The target was a transcription regulator PadR N-terminal domain-containing protein from Oscillibacter.

Target sequence: MSPPRSSSSQGMEENLKKAVIEMLVMLLLNEEDMHSAQITQTLEERADESLNLSFPYALLYRLIECGYIREAYKKTAPDGRRRQYFQITEEGRAHLSVLLATYRRFSENMERLMKGGEKRDGE

Starting nanobody, numbered sequentially along the chain: EVQLVESGGGLVQPGGSLRLSCAASGFTFSDNLMSWVRQAPGKGLEWIGRIYIKGSTDYNPSLKSLVTISRDNSKNTLYLQMNSLRAEDTATYYCAKTSVIRPSGDRIKFREAYWGQGTTVTVSS

Co-folded model of the target and the binder:
Amino acid sequence: MSPPRSSSSQGMEENLKKAVIEMLVMLLLNEEDMHSAQITQTLEERADESLNLSFPYALLYRLIECGYIREAYKKTAPDGRRRQYFQITEEGRAHLSVLLATYRRFSENMERLMKGGEKRDGE
Amino acid sequence: EVQLVESGGGLVQPGGSLRLSCAASGFTFSDNLMSWVRQAPGKGLEWIGRIYIKGSTDYNPSLKSLVTISRDNSKNTLYLQMNSLRAEDTATYYCAKTSVIRPSGDRIKFREAYWGQGTTVTVSS
Repeated sequence: MSPPRSSSSQGMEENLKKAVIEMLVMLLLNEEDMHSAQITQTLEERADESLNLSFPYALLYRLIECGYIREAYKKTAPDGRRRQYFQITEEGRAHLSVLLATYRRFSENMERLMKGGEKRDGE
Repeated sequence: EVQLVESGGGLVQPGGSLRLSCAASGFTFSDNLMSWVRQAPGKGLEWIGRIYIKGSTDYNPSLKSLVTISRDNSKNTLYLQMNSLRAEDTATYYCAKTSVIRPSGDRIKFREAYWGQGTTVTVSS
């Protein structure tokens, strides 16, 4: 009854998002201190809205527990509300560098594999 | 049940060094922050420092030059290395399992929810 899902492409997209969301959150905090809603809004503005990047608030607790970010301060945000800002740590910047290098290396290898598949043997 | 058992305390001369251990069980040690806290006789609790899941540390600024916290996740053991000990370092030393919490919309806090029985260090000639 229900049509076959395109969930393999959607499932792949969700797995890709899960794989990179920590790196992206830390990347934004490396640019400036942000509160959680600001992180989400910035991801939505910079990516195609249909990608629907989001993260659970528990990710921020996990990053604090790892020592990669810390609670920085509360202040009145541009929306007029008092919000908790987060700040990346020295340890967090070091970890972000490793994540970025890992992602770039992986992406480069994926491009090589995809190009090899497009160029069939005997062409 | 969370269990934390400190060891390695004892008598040490001024200027000496000592390494304390804390054996942990009843929880996934590698997924948790840990802290050291001490209490000198007749005094309140004094936070020494904490170690994060990935091994970075924060220390009480007044003690930072004297102590090093480390962890060995393969042995479920937390360590406190103390150097250049002085008489005022005489205390009972506790390890604690530390959580990050957000009480009632307030700031994020660190809470030492589970404690060991402590090990006593006496610095004396």

Nothing here was measured experimentally; all structures and binding effects are computational predictions.

The first design combined Asp106Tyr and Ile108Thr in the nanobody's CDR3. Asp106 had no steady contact, while Ile108 lay against the target's Tyr61, Ile64, Glu71 and Phe86, with a backbone hydrogen bond to Glu71. The pair was a predicted loss, so the starting sequence remained the baseline. No reliable pose emerged; a small, polar threonine may suit that largely hydrophobic patch poorly, though either mutation could have been responsible.

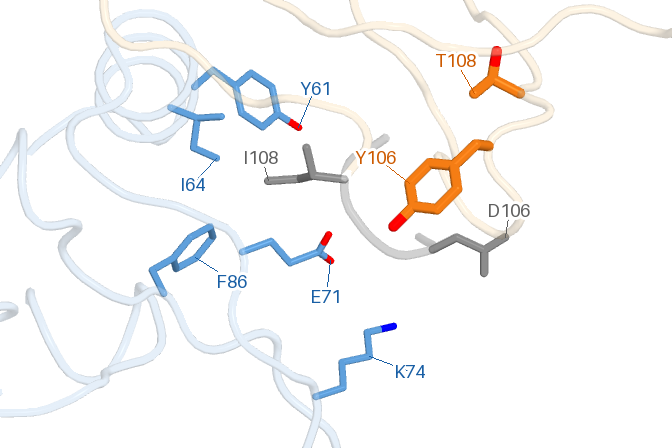
Ile108Thr and Asp106Tyr on the baseline pose, with old side chains gray, new ones orange, and target Tyr61, Ile64, Glu71, Lys74 and Phe86 blue. The close-ups each come from a single predicted structure, whose polar contacts are dashed; some don't hold up in repeat predictions, and the text doesn't count them.

Val100Arg changed a CDR3 residue resting on Glu65 in a target helix. It scored below the baseline and could not be placed with confidence. Arginine might have paired with the glutamate, but perhaps lacked room.

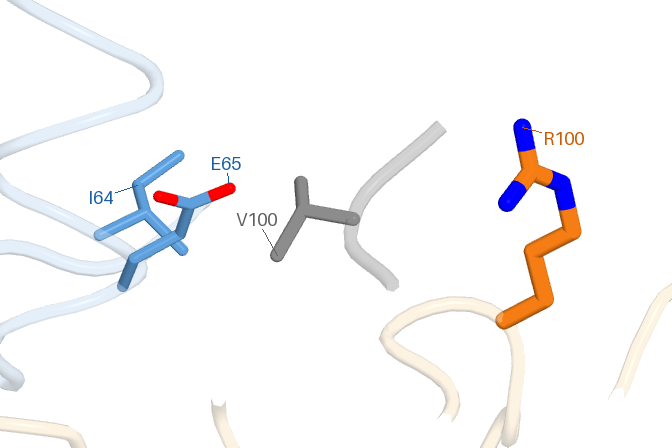
Val100Arg overlaid on the baseline pose, beside target Ile64 and Glu65.

In CDR2, Tyr52Gln replaced a ring covering the target's Ile64, Glu65, Cys66 and Gly67, where the helix runs into a loop. The mutation was computed to be unfavorable, and its pose was uncertain. Glutamine probably could not reproduce the ring's broad packing surface.

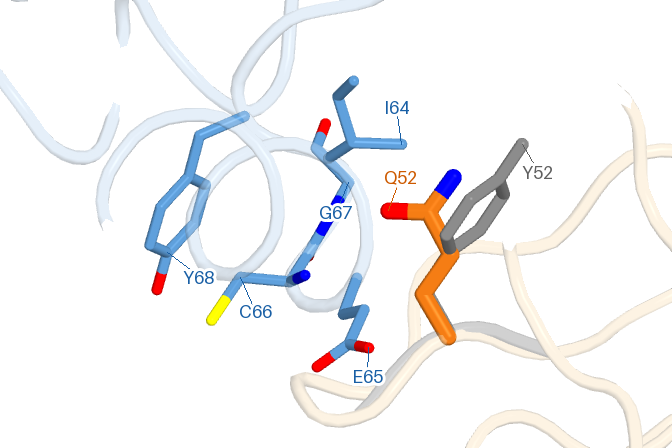
Tyr52Gln on the baseline pose, with target residues Ile64 through Tyr68.

Arg102Leu removed a CDR3 side chain that leaned on the target's Tyr57 and Tyr61 and hydrogen-bonded to Tyr57. This was a poorer predicted binder, with no dependable geometry. Leucine has neither arginine's reach nor its side-chain hydrogen bond donors, and either could have mattered.

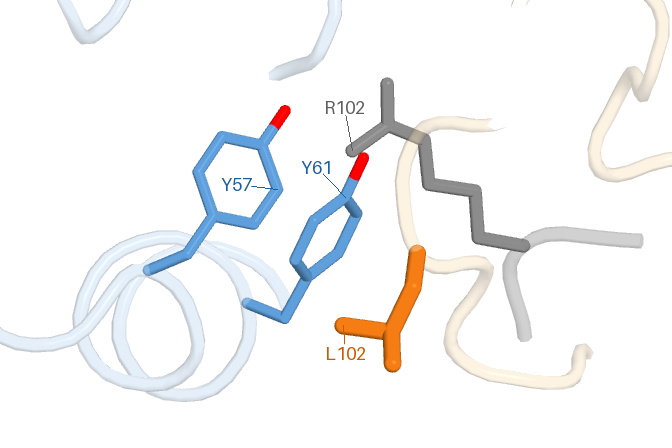
Arg102Leu beside target Tyr57 and Tyr61.

Asp31Arg came together with Ile108Val. In CDR1, Asp31 only grazed the target's Arg62, whereas Ile108 occupied the hydrophobic patch. The design scored below the baseline, and its contacts were unresolved. Repulsion from Arg62 and thinner packing by valine were both plausible, but could not be separated.

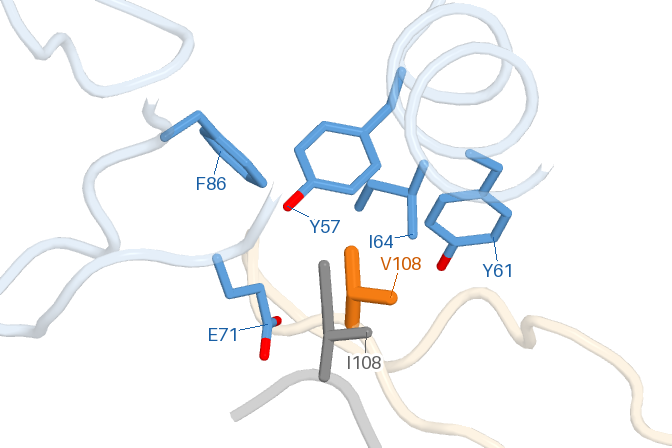
Ile108Val among target Tyr57, Tyr61, Ile64, Glu71 and Phe86.

Arg102Ile and Gly105Glu altered the arginine on the two target tyrosines and a CDR3 glycine with no lasting contact. The result was a predicted loss without a settled pose. As with leucine, losing the arginine's interactions was a likely cost, although replacing glycine may also have restricted the loop.

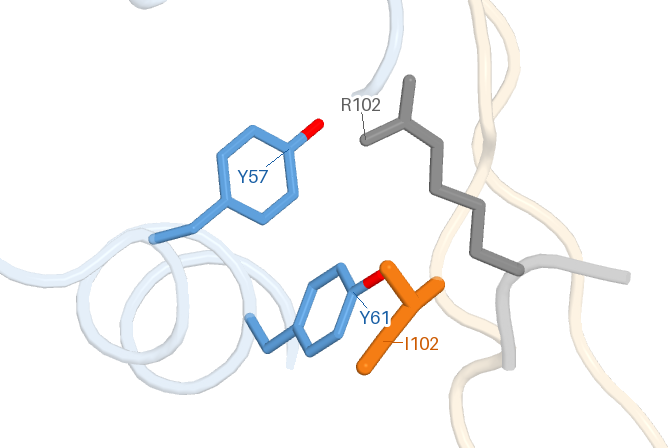
Arg102Ile superimposed on the baseline pose, near target Tyr57 and Tyr61.

Val100Lys was paired with Arg107Tyr. Val100 sat on the target's Glu65, and Arg107 in CDR3 just brushed its Glu71 and Gln84. The combination was computed to be unfavorable and gave no trustworthy placement. A long cation at position 100 echoed Val100Arg, but the tyrosine's own effect remained unknown.

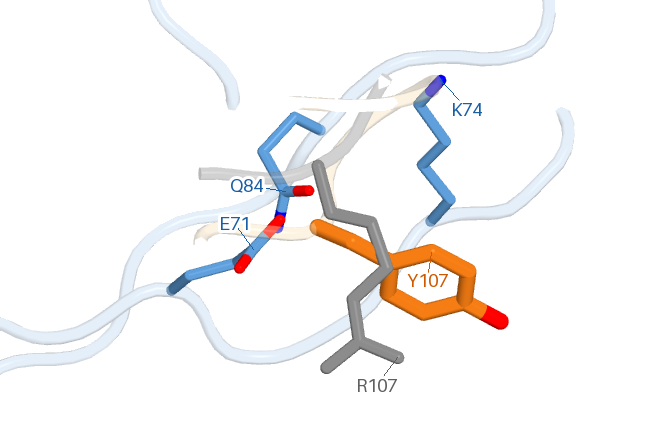
Arg107Tyr on the baseline pose, with target Glu71, Lys74 and Gln84.

Lys54Leu changed a CDR2 lysine that touched the target's Cys66 and Tyr68 and lay near the like charge of Arg62. It scored below the baseline, leaving the pose in doubt. Relieving repulsion might have been expected to help, so the contacts did not readily explain this.

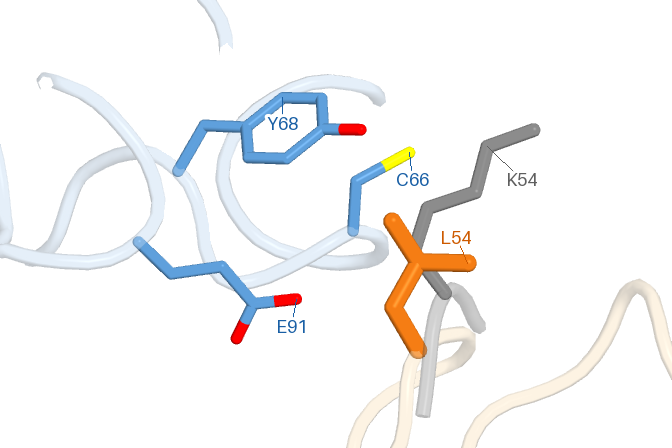
Lys54Leu with target Cys66, Tyr68 and Glu91.

Leu33Lys and Ile108His replaced a CDR1 leucine against the target's Glu65 and the isoleucine on the hydrophobic patch. This design was a poorer predicted binder and had no clear binding mode. Both mutations made packing residues more polar, which may have been the trouble at either site.

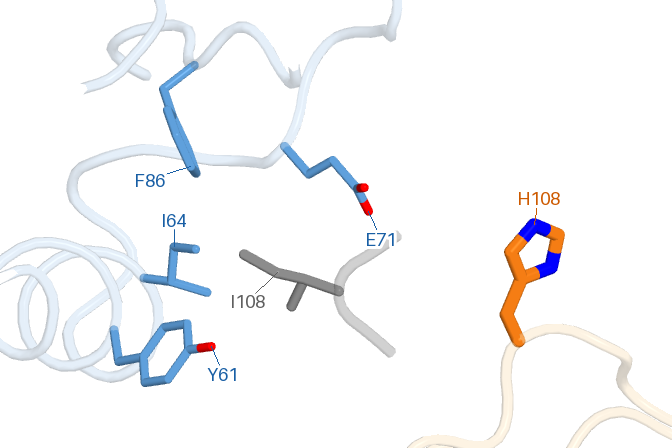
Ile108His overlaid on the baseline pose, among target Tyr61, Ile64, Glu71 and Phe86.

Arg107Phe exchanged the arginine that skimmed the target's Glu71 and Gln84. It brought a predicted gain and became the baseline. Phe107 lay against Lys74 on a target strand, although the binder's Ile108 lost its backbone hydrogen bond to Glu71. A neutral ring probably suited the lysine's aliphatic stem better than another positive side chain did.

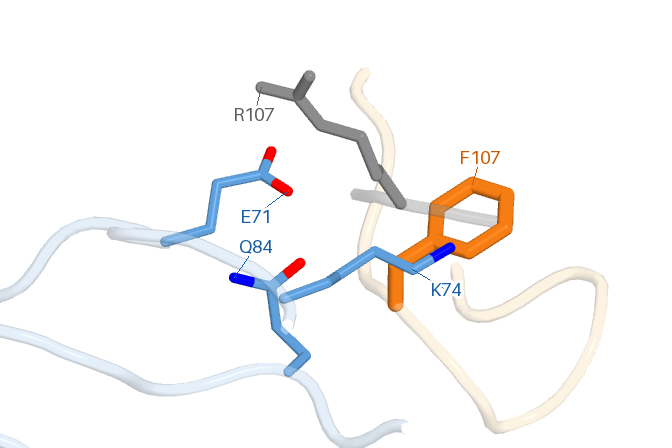
Arg107Phe beside target Glu71, Lys74 and Gln84.

On that background, Phe110Leu trimmed a CDR3 residue in contact with the target's Ile64. The predicted loss was large, and the complex could not be modelled reliably. The ring may have supported the loop in this particular sequence, but the contacts did not account for so steep a fall.

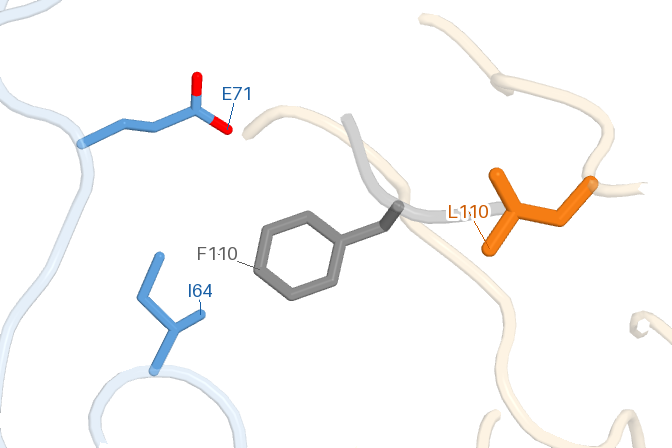
Phe110Leu on the baseline pose, near target Ile64 and Glu71.

Ser56Gly and Asp106Glu came next. Ser56 in CDR2 rested on the target's Glu91, and Asp106 now lightly touched its Arg83 and Gln84. The design scored far below the baseline, with no credible pose. Glycine may have loosened CDR2, or the longer glutamate may have fitted badly in CDR3.

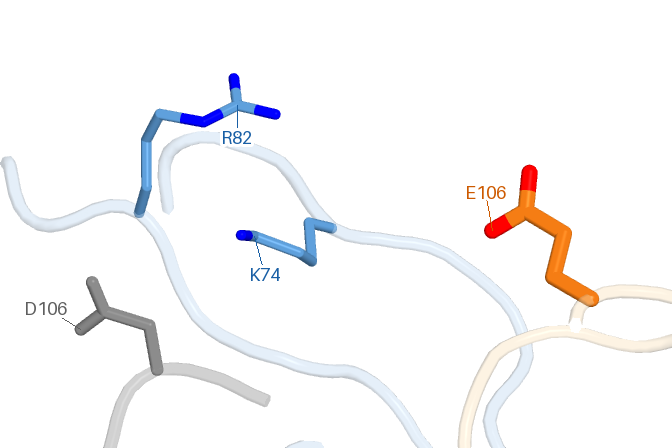
Asp106Glu superimposed on the baseline pose, with target Lys74 and Arg82.

Phe110Leu was then combined with Ala113Asp, changing the ring on the target's Ile64 and a CDR3 alanine without steady contact. This was a better predicted binder, and both mutations joined Phe107 in the baseline. Leu110 met the target's Glu71, Asp113 still had no stable partner, and the binder's Lys54 lost contact with Tyr68. Since Phe110Leu alone had fared so badly on the same background, Asp113 made the difference, perhaps through loop shape or overall charge; direct contacts did not explain it.

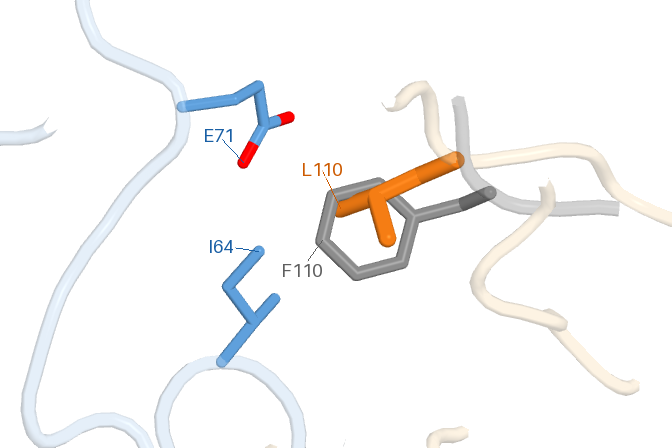
Phe110Leu with target Ile64 and Glu71.

Tyr52Arg replaced the ring that, in this baseline, covered the target's Glu65, Cys66 and Gly67. It was computed to be strongly unfavorable, and its placement was unreliable. Taken with Tyr52Gln, this suggested that the helix end preferred a flat ring to a flexible polar chain, even one opposite in charge to Glu65.

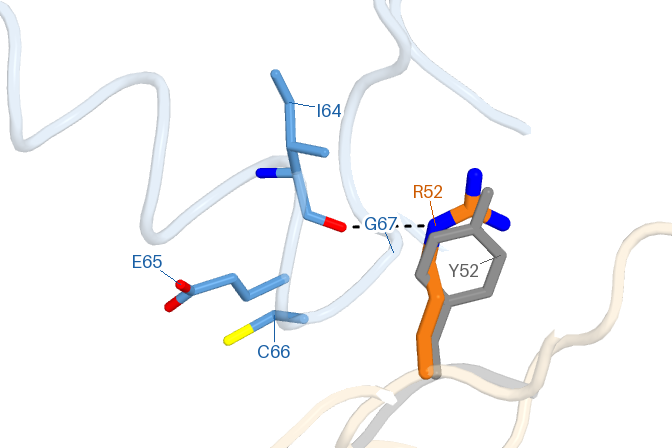
Tyr52Arg beside target Ile64, Glu65, Cys66 and Gly67.

Asp106Gly removed an aspartate that by now formed a salt bridge with the target's Arg83 and a backbone hydrogen bond to its Tyr57. The design scored above the baseline and was kept. Gly106 made no persistent contact, while the binder's Val100 gained one with the target's Ile64. Glycine's backbone freedom may have let CDR3 settle in a way that outweighed the lost polar interactions.

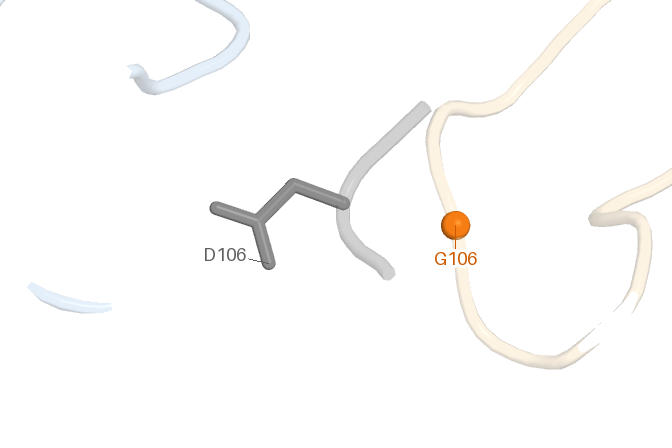
Asp106Gly with the previous binder laid onto the new pose, and no target residue near enough to draw.

The best design overall carried Asp106Gly, Arg107Phe, Phe110Leu and Ala113Asp. It was a far better predicted binder than the start, with an interface modelled at moderate confidence.

Final sequence: EVQLVESGGGLVQPGGSLRLSCAASGFTFSDNLMSWVRQAPGKGLEWIGRIYIKGSTDYNPSLKSLVTISRDNSKNTLYLQMNSLRAEDTATYYCAKTSVIRPSGGFIKLREDYWGQGTTVTVSS

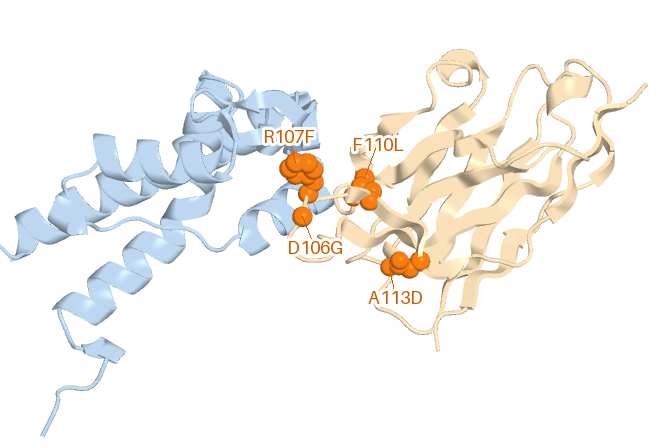
The final complex, with the target pale blue, the nanobody pale orange and side chains that differ from the start as orange spheres.

The predictions favored a binder that covered the target helix from Tyr57 to Cys66 and reached the neighboring strands. Around the target's Glu65, that meant aliphatic Leu33 and Val100, aromatic Tyr52, and a backbone-to-backbone hydrogen bond from Ile53, with Lys54 on the target's Cys66 and Ser56 on its Glu91. In CDR3, they favored the long Arg102 across the target's Tyr57 and Tyr61, and hydrophobic Ile108 against those tyrosines, Ile64 and Phe86, with a backbone hydrogen bond to Gln84. Phe107 supplied a ring for the target's strand residues Lys74, Arg82, Arg83 and Gln84. Glycine was preferred at binder position 106, and Leu110 was favorable only alongside Asp113.

The predictions argued against long cations at binder position 100, flexible polar chains at 52, and shorter aliphatic replacements for Lys54 or Arg102. Smaller or more polar residues at 108 also looked unfavorable, though each was tried only with a second mutation.